The target was a bacterial plasmid stabilization protein.

Target sequence: MVQIKWLKSAKNDLKEIYDFVSLDSKRYAKFQIEKIQNKTEILKTGNIVGKKVSELDDENIREIFEGNYRIIYRIVSPEEIHIILIHHGARNLHNRAK

Starting nanobody, numbered sequentially rather than by an antibody scheme: QVQLQESGGGLVQAGDSLRLSCAASGRTIFEYTMGWFRQAPGKEREFVAASSLRTYYADSVKGRFTISRNNAKNTVYLQMNSLKPEDTAVYYCVAKRGSFLLYPSRPERYDYWGQGTQVTVSS

Computed backbone of the complex, before any changes:
């Protein structure tokens, strides 16, 4: 059984995603966060299911998807992974920053 | 935890180019949204650019400035081309842990700030 550790960077990303989705619906925001968290459970099997991150040249940094959200993780050891970042691949969030 | 040190500022003529560097220590910048803000005398801090897995630019610098990073050197860069007198400011390197940052143009969103480097563009 692989242990999953959520780094502060990924916890911050979840909070930002919650806040983003909450602009429309707090109920749906909670649901979206739960879907992201639940998706990471597939990583506990020990099977390498994620693809390498195209922006990096590192065999140990992988990604899986929940909808349009990229869940980026590091394989630390055969028994441990770290969730590093949650990123939205298709969305232009900058337009909302002004 | 992360410490940021800017370098590369100076006095240049309008139309010149300049490259700023921001060396980070303490933590890898891969886990961070990195960015640049600037502040001219008597003005509020203004967003310039931010980088995570994507890059963002203020409209006033788009096409002229380029943010980039070198994860192996733990360093972020701001290449500034076609400089104008209105680009004169103290430039600050900034960081926020994570990659999904709402409102990246708001200075209060960033937890870590360098000391700044002065860029002066004369006519």
């Amino acid at each position: 059984m692989v242990q999953i550790k959520w780094l502060k960077s990924a916890k911050n990303d979840l909070k930002e995603i919650y806040d983003f989705v909450s602009l429309d619906s707090k109920r749906y925001a909670k649901f979206q966060i739960e879907k992201i968290q639940n998706k990471t459970e597939i990583l506990k099997t020990g099977n390498i299911v994620g693809k390498k991150v195209s922006e990096l040249d590192d065999e140990n940094i992988r990604e899986i998807f929940e909808g349009n959200y990229r869940i980026i993780y590091r394989i630390v050891s055969p028994e441990e992974i770290h969730i590093i970042l949650i990123h939205h691949g298709a969305r232009n969030l900058h337009n909302r920053a002004k | 935890q992360v410490q940021l040190q800017e370098s590369g500022g100076g006095l240049v003529q309008a139309g010149d180019s300049l490259r700023l560097s921001c060396a980070a220590s303490g933590r890898t910048i891969f886990e961070y949204t990195m960015g640049w803000f600037r502040q001219a005398p008597g003005k509020e801090r203004e967003f310039v650019a931010a980088s995570s897995l994507r890059t963002y630019y203020a409209d006033s610098v788009k096409g002229r400035f380029t943010i980039s990073r070198n994860n192996a050197k733990n360093t972020v860069y701001l290449q500034m081309n076609s400089l104008k007198p209105e680009d004169t400011a103290v430039y600050y390197c900034v960081a926020k842990r994570g990659s999904f940052l709402l409102y990246p143009s708001r200075p209060e969103r960033y937890d870590y700030w360098g000391q700044g480097t002065q860029v002066t563009v004369s006519s």

All structures were modelled, and all effects on binding were predicted from those models rather than measured.

The first variant, p.Phe100Gly with p.Leu101Phe in CDR3, was predicted to strengthen binding. Phe100 had packed against target Asp13, Glu16, Ile17, Phe20, His88 and Leu93, whereas Gly100 only grazed Asp13. Position 101, previously just brushing Glu16, now lay against target Ile17, His87, His88 and Leu93. An aromatic ring may have reached this partly hydrophobic patch better from its new position, although the mutations were not separated. This variant became the parent.

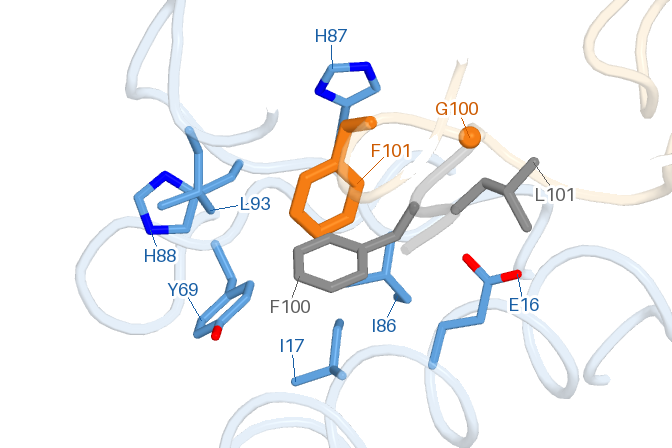
Mutations p.Phe100Gly and p.Leu101Phe near target Ile17, His87, His88 and Leu93, with old side chains gray, new ones orange and target residues blue. In every panel, a dashed line is a polar contact in that particular model; only those that persist from model to model count as bonds in the text.

Also in CDR3, p.Ser99Glu ranked far worse than the parent. Ser99 had hydrogen-bonded to target Asp13 and the backbone of Ile86 while resting against His87. The variant could not be placed reliably on the target. A longer, negatively charged side chain probably suited neither the space nor the neighboring aspartate.

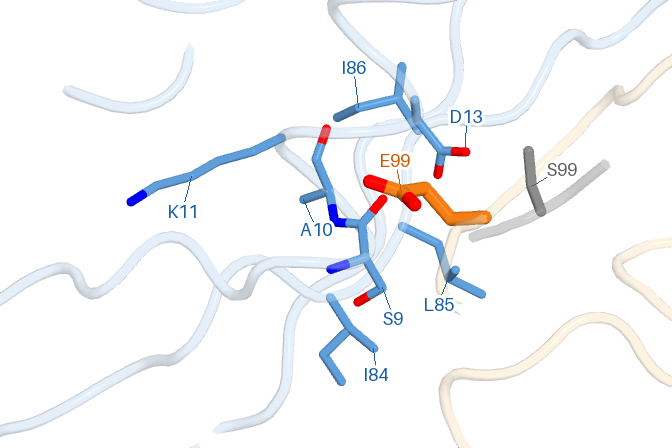
Mutation p.Ser99Glu, laid onto the parent's pose, near target Asp13, Leu85 and Ile86.

The CDR3 mutation p.Ser105Gln was predicted to weaken binding. A faint contact with target Lys98 gave way to an equally faint one with His94, and binder Leu102 left target Ala97. These small shifts offered no clear explanation.

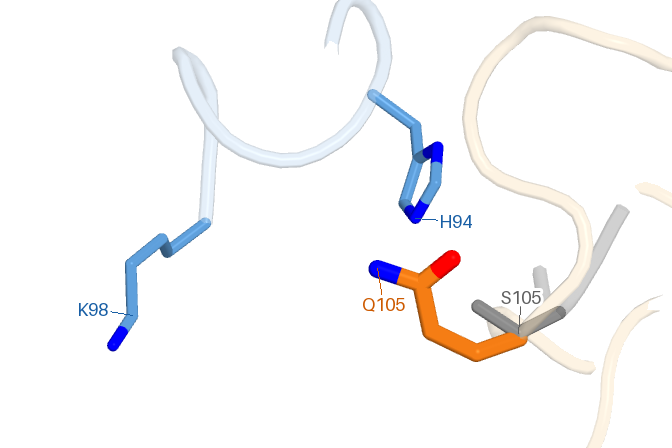
Mutation p.Ser105Gln beside target His94 and Lys98.

With p.Phe101Ser, the design ranked worse. Serine stayed against target His87 and His88 and hydrogen-bonded to the His88 backbone, but no longer reached Ile17 or Leu93. The new bond apparently did not compensate for the smaller side chain.

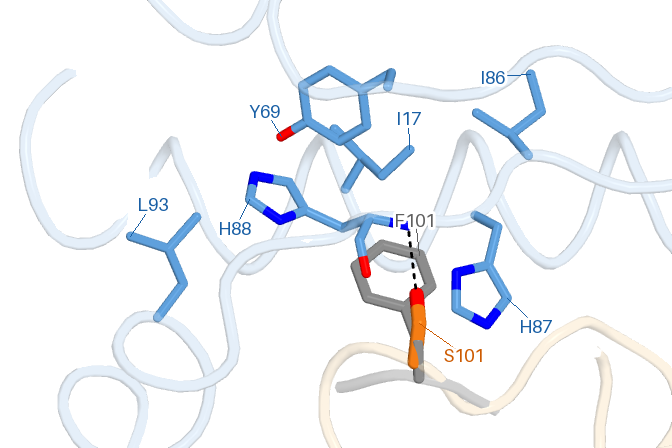
Mutation p.Phe101Ser near target Ile17, His87, His88 and Leu93.

Mutation p.Ser99Asn was predicted to be severely damaging, and no dependable binding mode emerged. Asparagine is uncharged and can form hydrogen bonds, so polarity alone seemed insufficient. Serine's compact hydroxyl may have had the geometry needed to link target Asp13 and the Ile86 backbone.

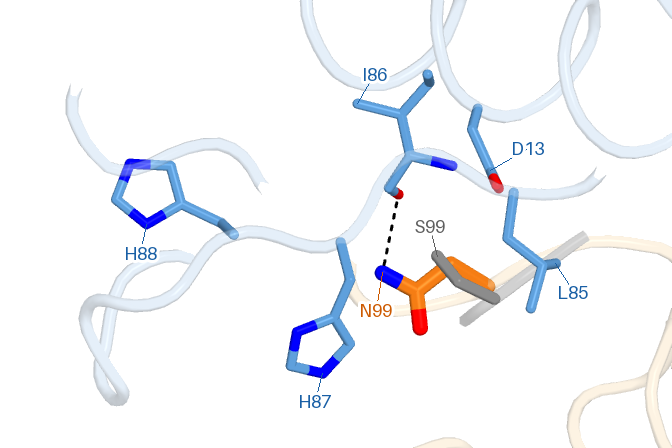
Mutation p.Ser99Asn near target Asp13, Ile86 and His87.

Together, p.Gly98Lys and p.Arg109Met in CDR3 ranked far worse, leaving the complex uncertain. Gly98 had lightly touched target Ser9, Asp13 and Leu85, and Arg109 had grazed Glu16. Lysine may have crowded the loop, while methionine removed a positive charge near an acidic residue. Neither effect was isolated.

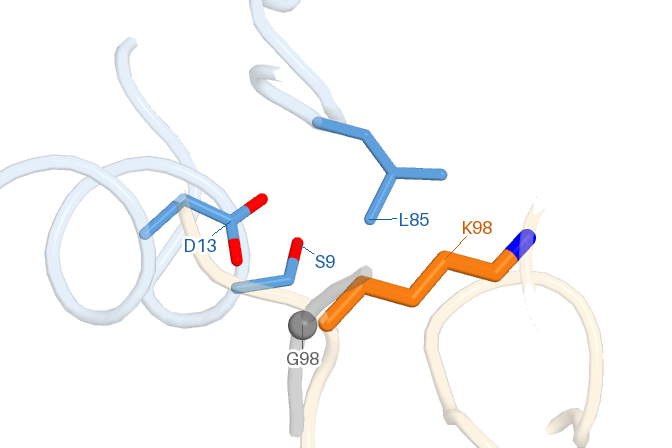
Mutation p.Gly98Lys, laid onto the parent's pose, near target Ser9, Asp13 and Leu85.

The CDR3 pair p.Lys96Arg and p.Gly98Ala was predicted to weaken binding greatly, again without a credible pose. Lys96 had formed a salt bridge with target Glu16, and arginine preserved the charge but changed the shape. Both variants that replaced Gly98 fared badly, suggesting a need for its small size or backbone freedom, although each carried another mutation.

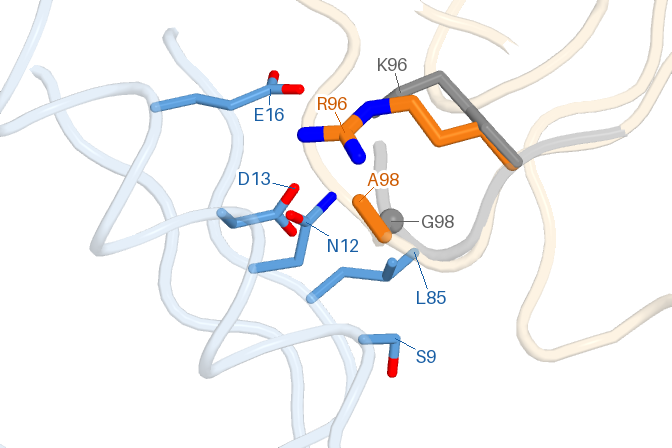
Mutations p.Lys96Arg and p.Gly98Ala, laid onto the parent's pose, near target Ser9, Asp13, Glu16 and Leu85.

Combining p.Arg54Glu in CDR2 with p.Arg97Trp in CDR3 was predicted to be advantageous. Arg54 had packed on target His87 and Arg91 and hydrogen-bonded to the backbone from His88 to Ala90, but sat near the like-charged Arg70. Glu54 retained only the His87 contact. Trp97 kept arginine's contacts with target Lys8 and Ser9 and its backbone hydrogen bond to Asn12, and also packed against Asn12. Relief of repulsion, broader coverage of the helix, or both could have accounted for the gain. This variant became the parent.

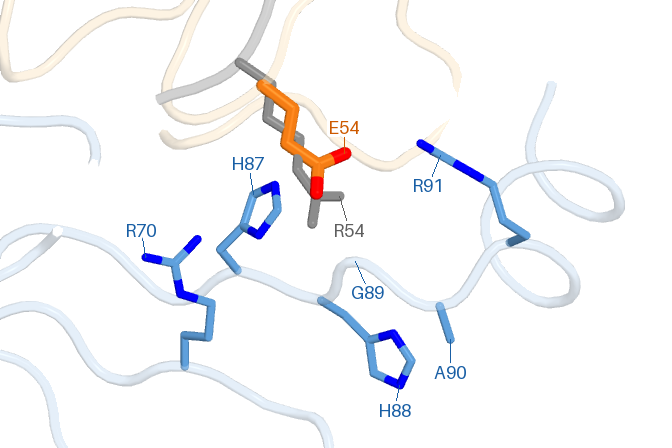
Mutation p.Arg54Glu near target Arg70, His87 and Arg91.

Mutation p.Phe101Val ranked worse than the new parent. Valine gave up the ring's contacts with target Ile17, His87, His88 and Leu93 and merely skimmed His94, while binder Tyr103 lost target Phe20. Hydrophobicity without sufficient reach appeared inadequate here.

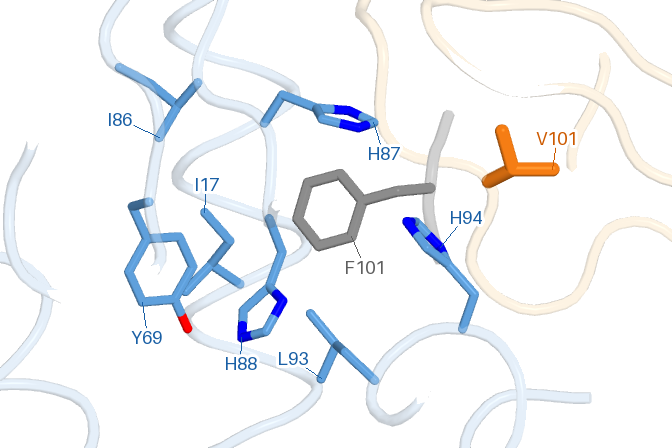
Mutation p.Phe101Val near target Ile17, His88, Leu93 and His94.

At the same position, p.Phe101Leu was predicted to be tolerated, ranking about level with the parent, which was retained. Leucine also left the phenylalanine site but packed against target His94. Binder Leu102 and Tyr103 lost contacts, whereas Tyr56 gained a hydrogen bond to target Lys98 and Phe30 reached target Leu85. These gains may have offset the losses.

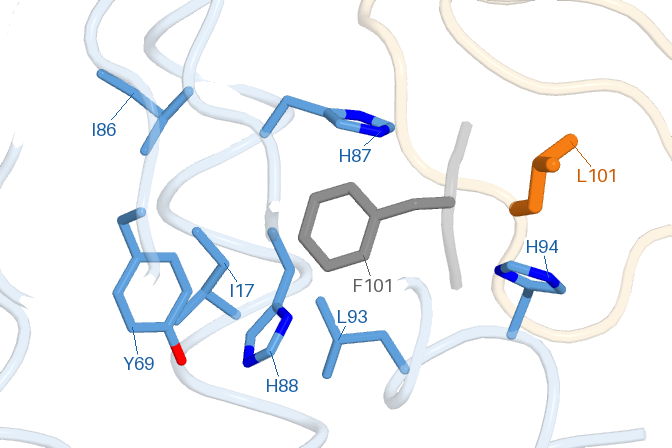
Mutation p.Phe101Leu near target Ile17, His88, Leu93 and His94.

The CDR3 mutation p.Tyr103Lys was predicted to weaken binding. Tyr103 had packed against target Phe20 and Ala97, with a main-chain hydrogen bond to the latter. Lysine made no persistent contact, and binder Leu102 lost target Ile17. A flexible, charged side chain was probably a poor match for this nonpolar surface.

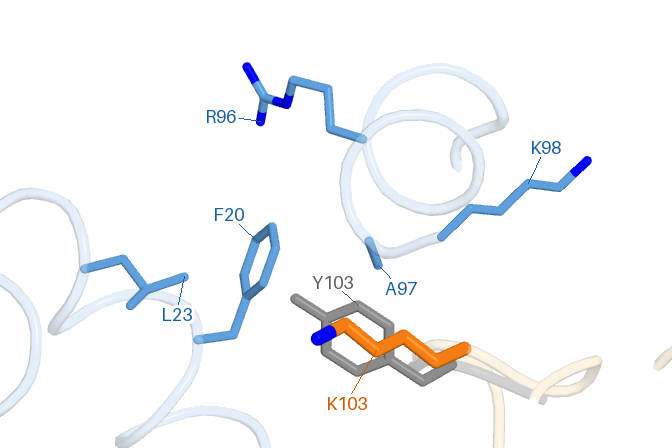
Mutation p.Tyr103Lys near target Phe20 and Ala97.

A variant carrying p.Phe30Lys in CDR1 and p.Ser52Asp in CDR2 ranked far worse and had no trustworthy pose. Phe30 had rested on target Leu56, Ile61 and Ile84, whereas Ser52 had no stable contact. Placing a charge against these aliphatic residues was a plausible cause, but the aspartate could also have contributed.

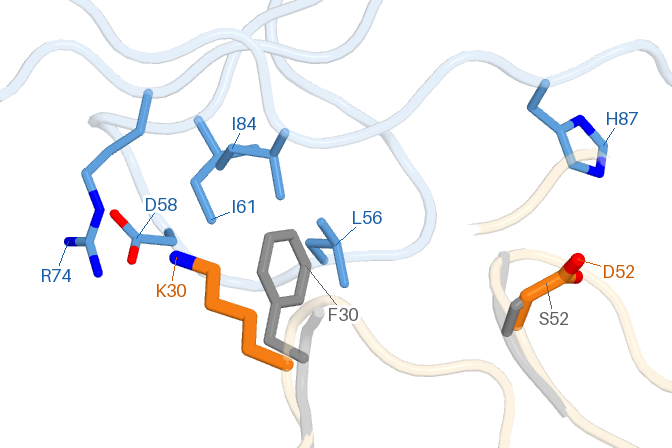
Mutations p.Phe30Lys and p.Ser52Asp, laid onto the parent's pose, near target Leu56, Ile61, Ile84 and His87.

The CDR3 pair p.Phe101His and p.Arg106Asn left predicted binding essentially unchanged, and the parent was kept. His101 packed on target His87 and His88 and hydrogen-bonded to the His88 backbone, but lost Ile17 and Leu93. Asn106 lacked arginine's hydrogen bond to the target Lys98 backbone. Ser101 had made the same contacts as histidine yet ranked worse, so ring size, the accompanying mutation or the new contact of binder Leu102 with target Leu93 may have mattered.

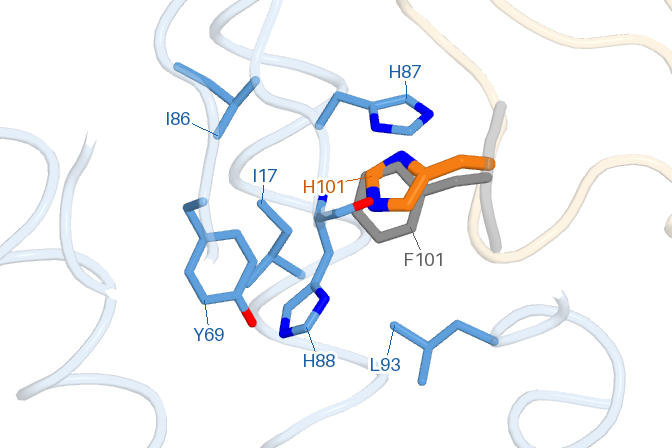
Mutation p.Phe101His near target Ile17, His87, His88 and Leu93.

A large loss of binding was predicted for p.Glu54Leu with p.Tyr103Phe. Leu54 still packed on target His87, and Phe103 on Phe20 and Ala97. The main-chain hydrogen bond to Ala97 disappeared, but the tolerated variants had lost it too. Binder Leu53 also left target Leu85. The contacts did not explain so large a drop, which could have reflected loss of the glutamate charge, the tyrosine hydroxyl or both.

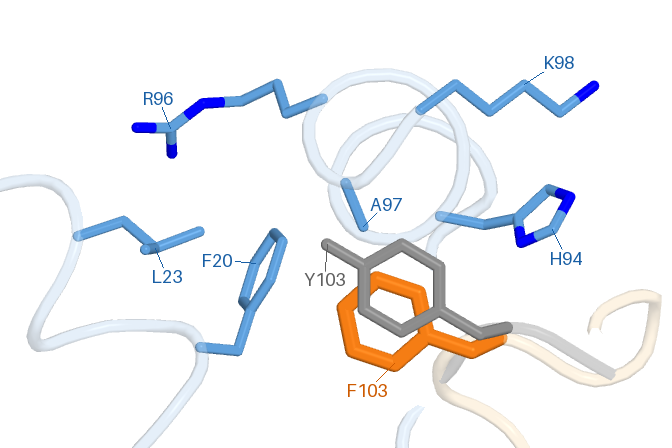
Mutation p.Tyr103Phe near target Phe20 and Ala97.

Mutations p.Ser99Asp and p.Ser105Asn together ranked worse. Asp99 kept the backbone hydrogen bond to target Asp13 and formed one to His87, but lost serine's side-chain bonds to Asp13 and Ile86 and its packing on Leu85. Asn105 made no lasting contact. The result fitted a preference for serine at both positions, without showing which mattered more.

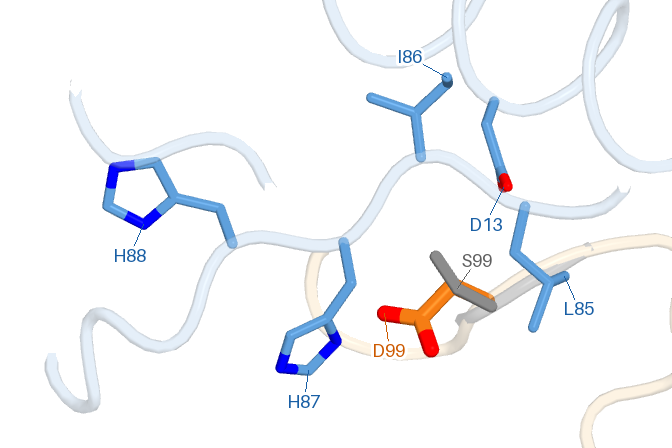
Mutation p.Ser99Asp near target Asp13, Ile86 and His87.

In CDR1, p.Phe30Val was predicted to strengthen binding. Phenylalanine had packed against target Leu56, Ile61 and Ile84, whereas valine made only glancing contact with Ile61, Arg74, Ile84 and Leu85. Added contact therefore did not explain the improvement, though a smaller nonpolar residue may have eased the fit. The mutation was retained.

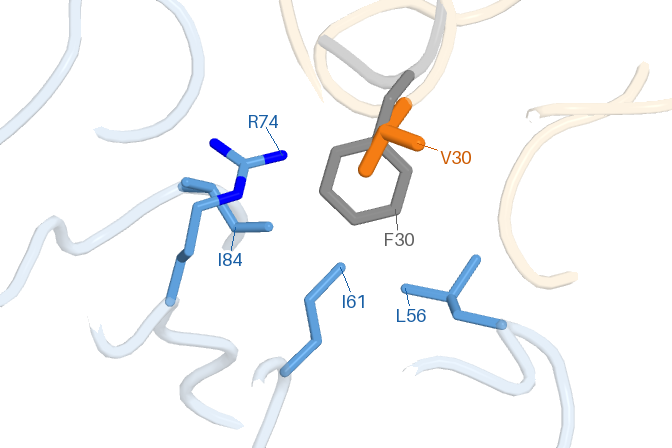
Mutation p.Phe30Val near target Leu56, Ile61, Arg74 and Ile84.

This variant was the best overall, carrying p.Phe30Val, p.Arg54Glu, p.Arg97Trp, p.Phe100Gly and p.Leu101Phe. It ranked far better than the starting nanobody, and its interface was predicted with confidence.

Final sequence: QVQLQESGGGLVQAGDSLRLSCAASGRTIVEYTMGWFRQAPGKEREFVAASSLETYYADSVKGRFTISRNNAKNTVYLQMNSLKPEDTAVYYCVAKWGSGFLYPSRPERYDYWGQGTQVTVSS

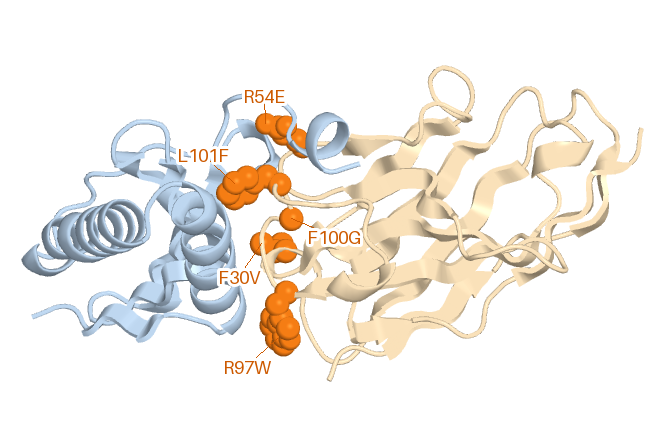
The final complex, with the target pale blue, the binder pale orange and side chains differing from the start shown as orange spheres.

Overall, the predictions favored a binder whose CDR3 spanned the target's helices and adjacent strand. They favored a compact serine at binder position 99, bonded to target Asp13 and Ile86, preceded by Gly98. Position 101 suited a sizeable side chain, with phenylalanine covering target Ile17, His87, His88 and Leu93 when paired with Gly100. Leucine was tolerated there, as was histidine alongside Asn106. Leu102 and Tyr103 covered target Phe20, while Lys96 and Arg109 formed salt bridges with target Glu16. Trp97 against target Lys8, Ser9 and Asn12 and Glu54 against His87 were favored as a pair. Outside CDR3, Leu53 packed on target Leu56, Ile72, Leu85 and His87, and position 30 did best with a small nonpolar residue.

The predictions argued against larger or acidic residues at binder position 99, serine or valine at 101, lysine at 103 and glutamine at 105. On the evidence of paired mutations only, they also disfavored replacing Gly98, introducing charges at 30 and 52, and combining Leu54 with Phe103.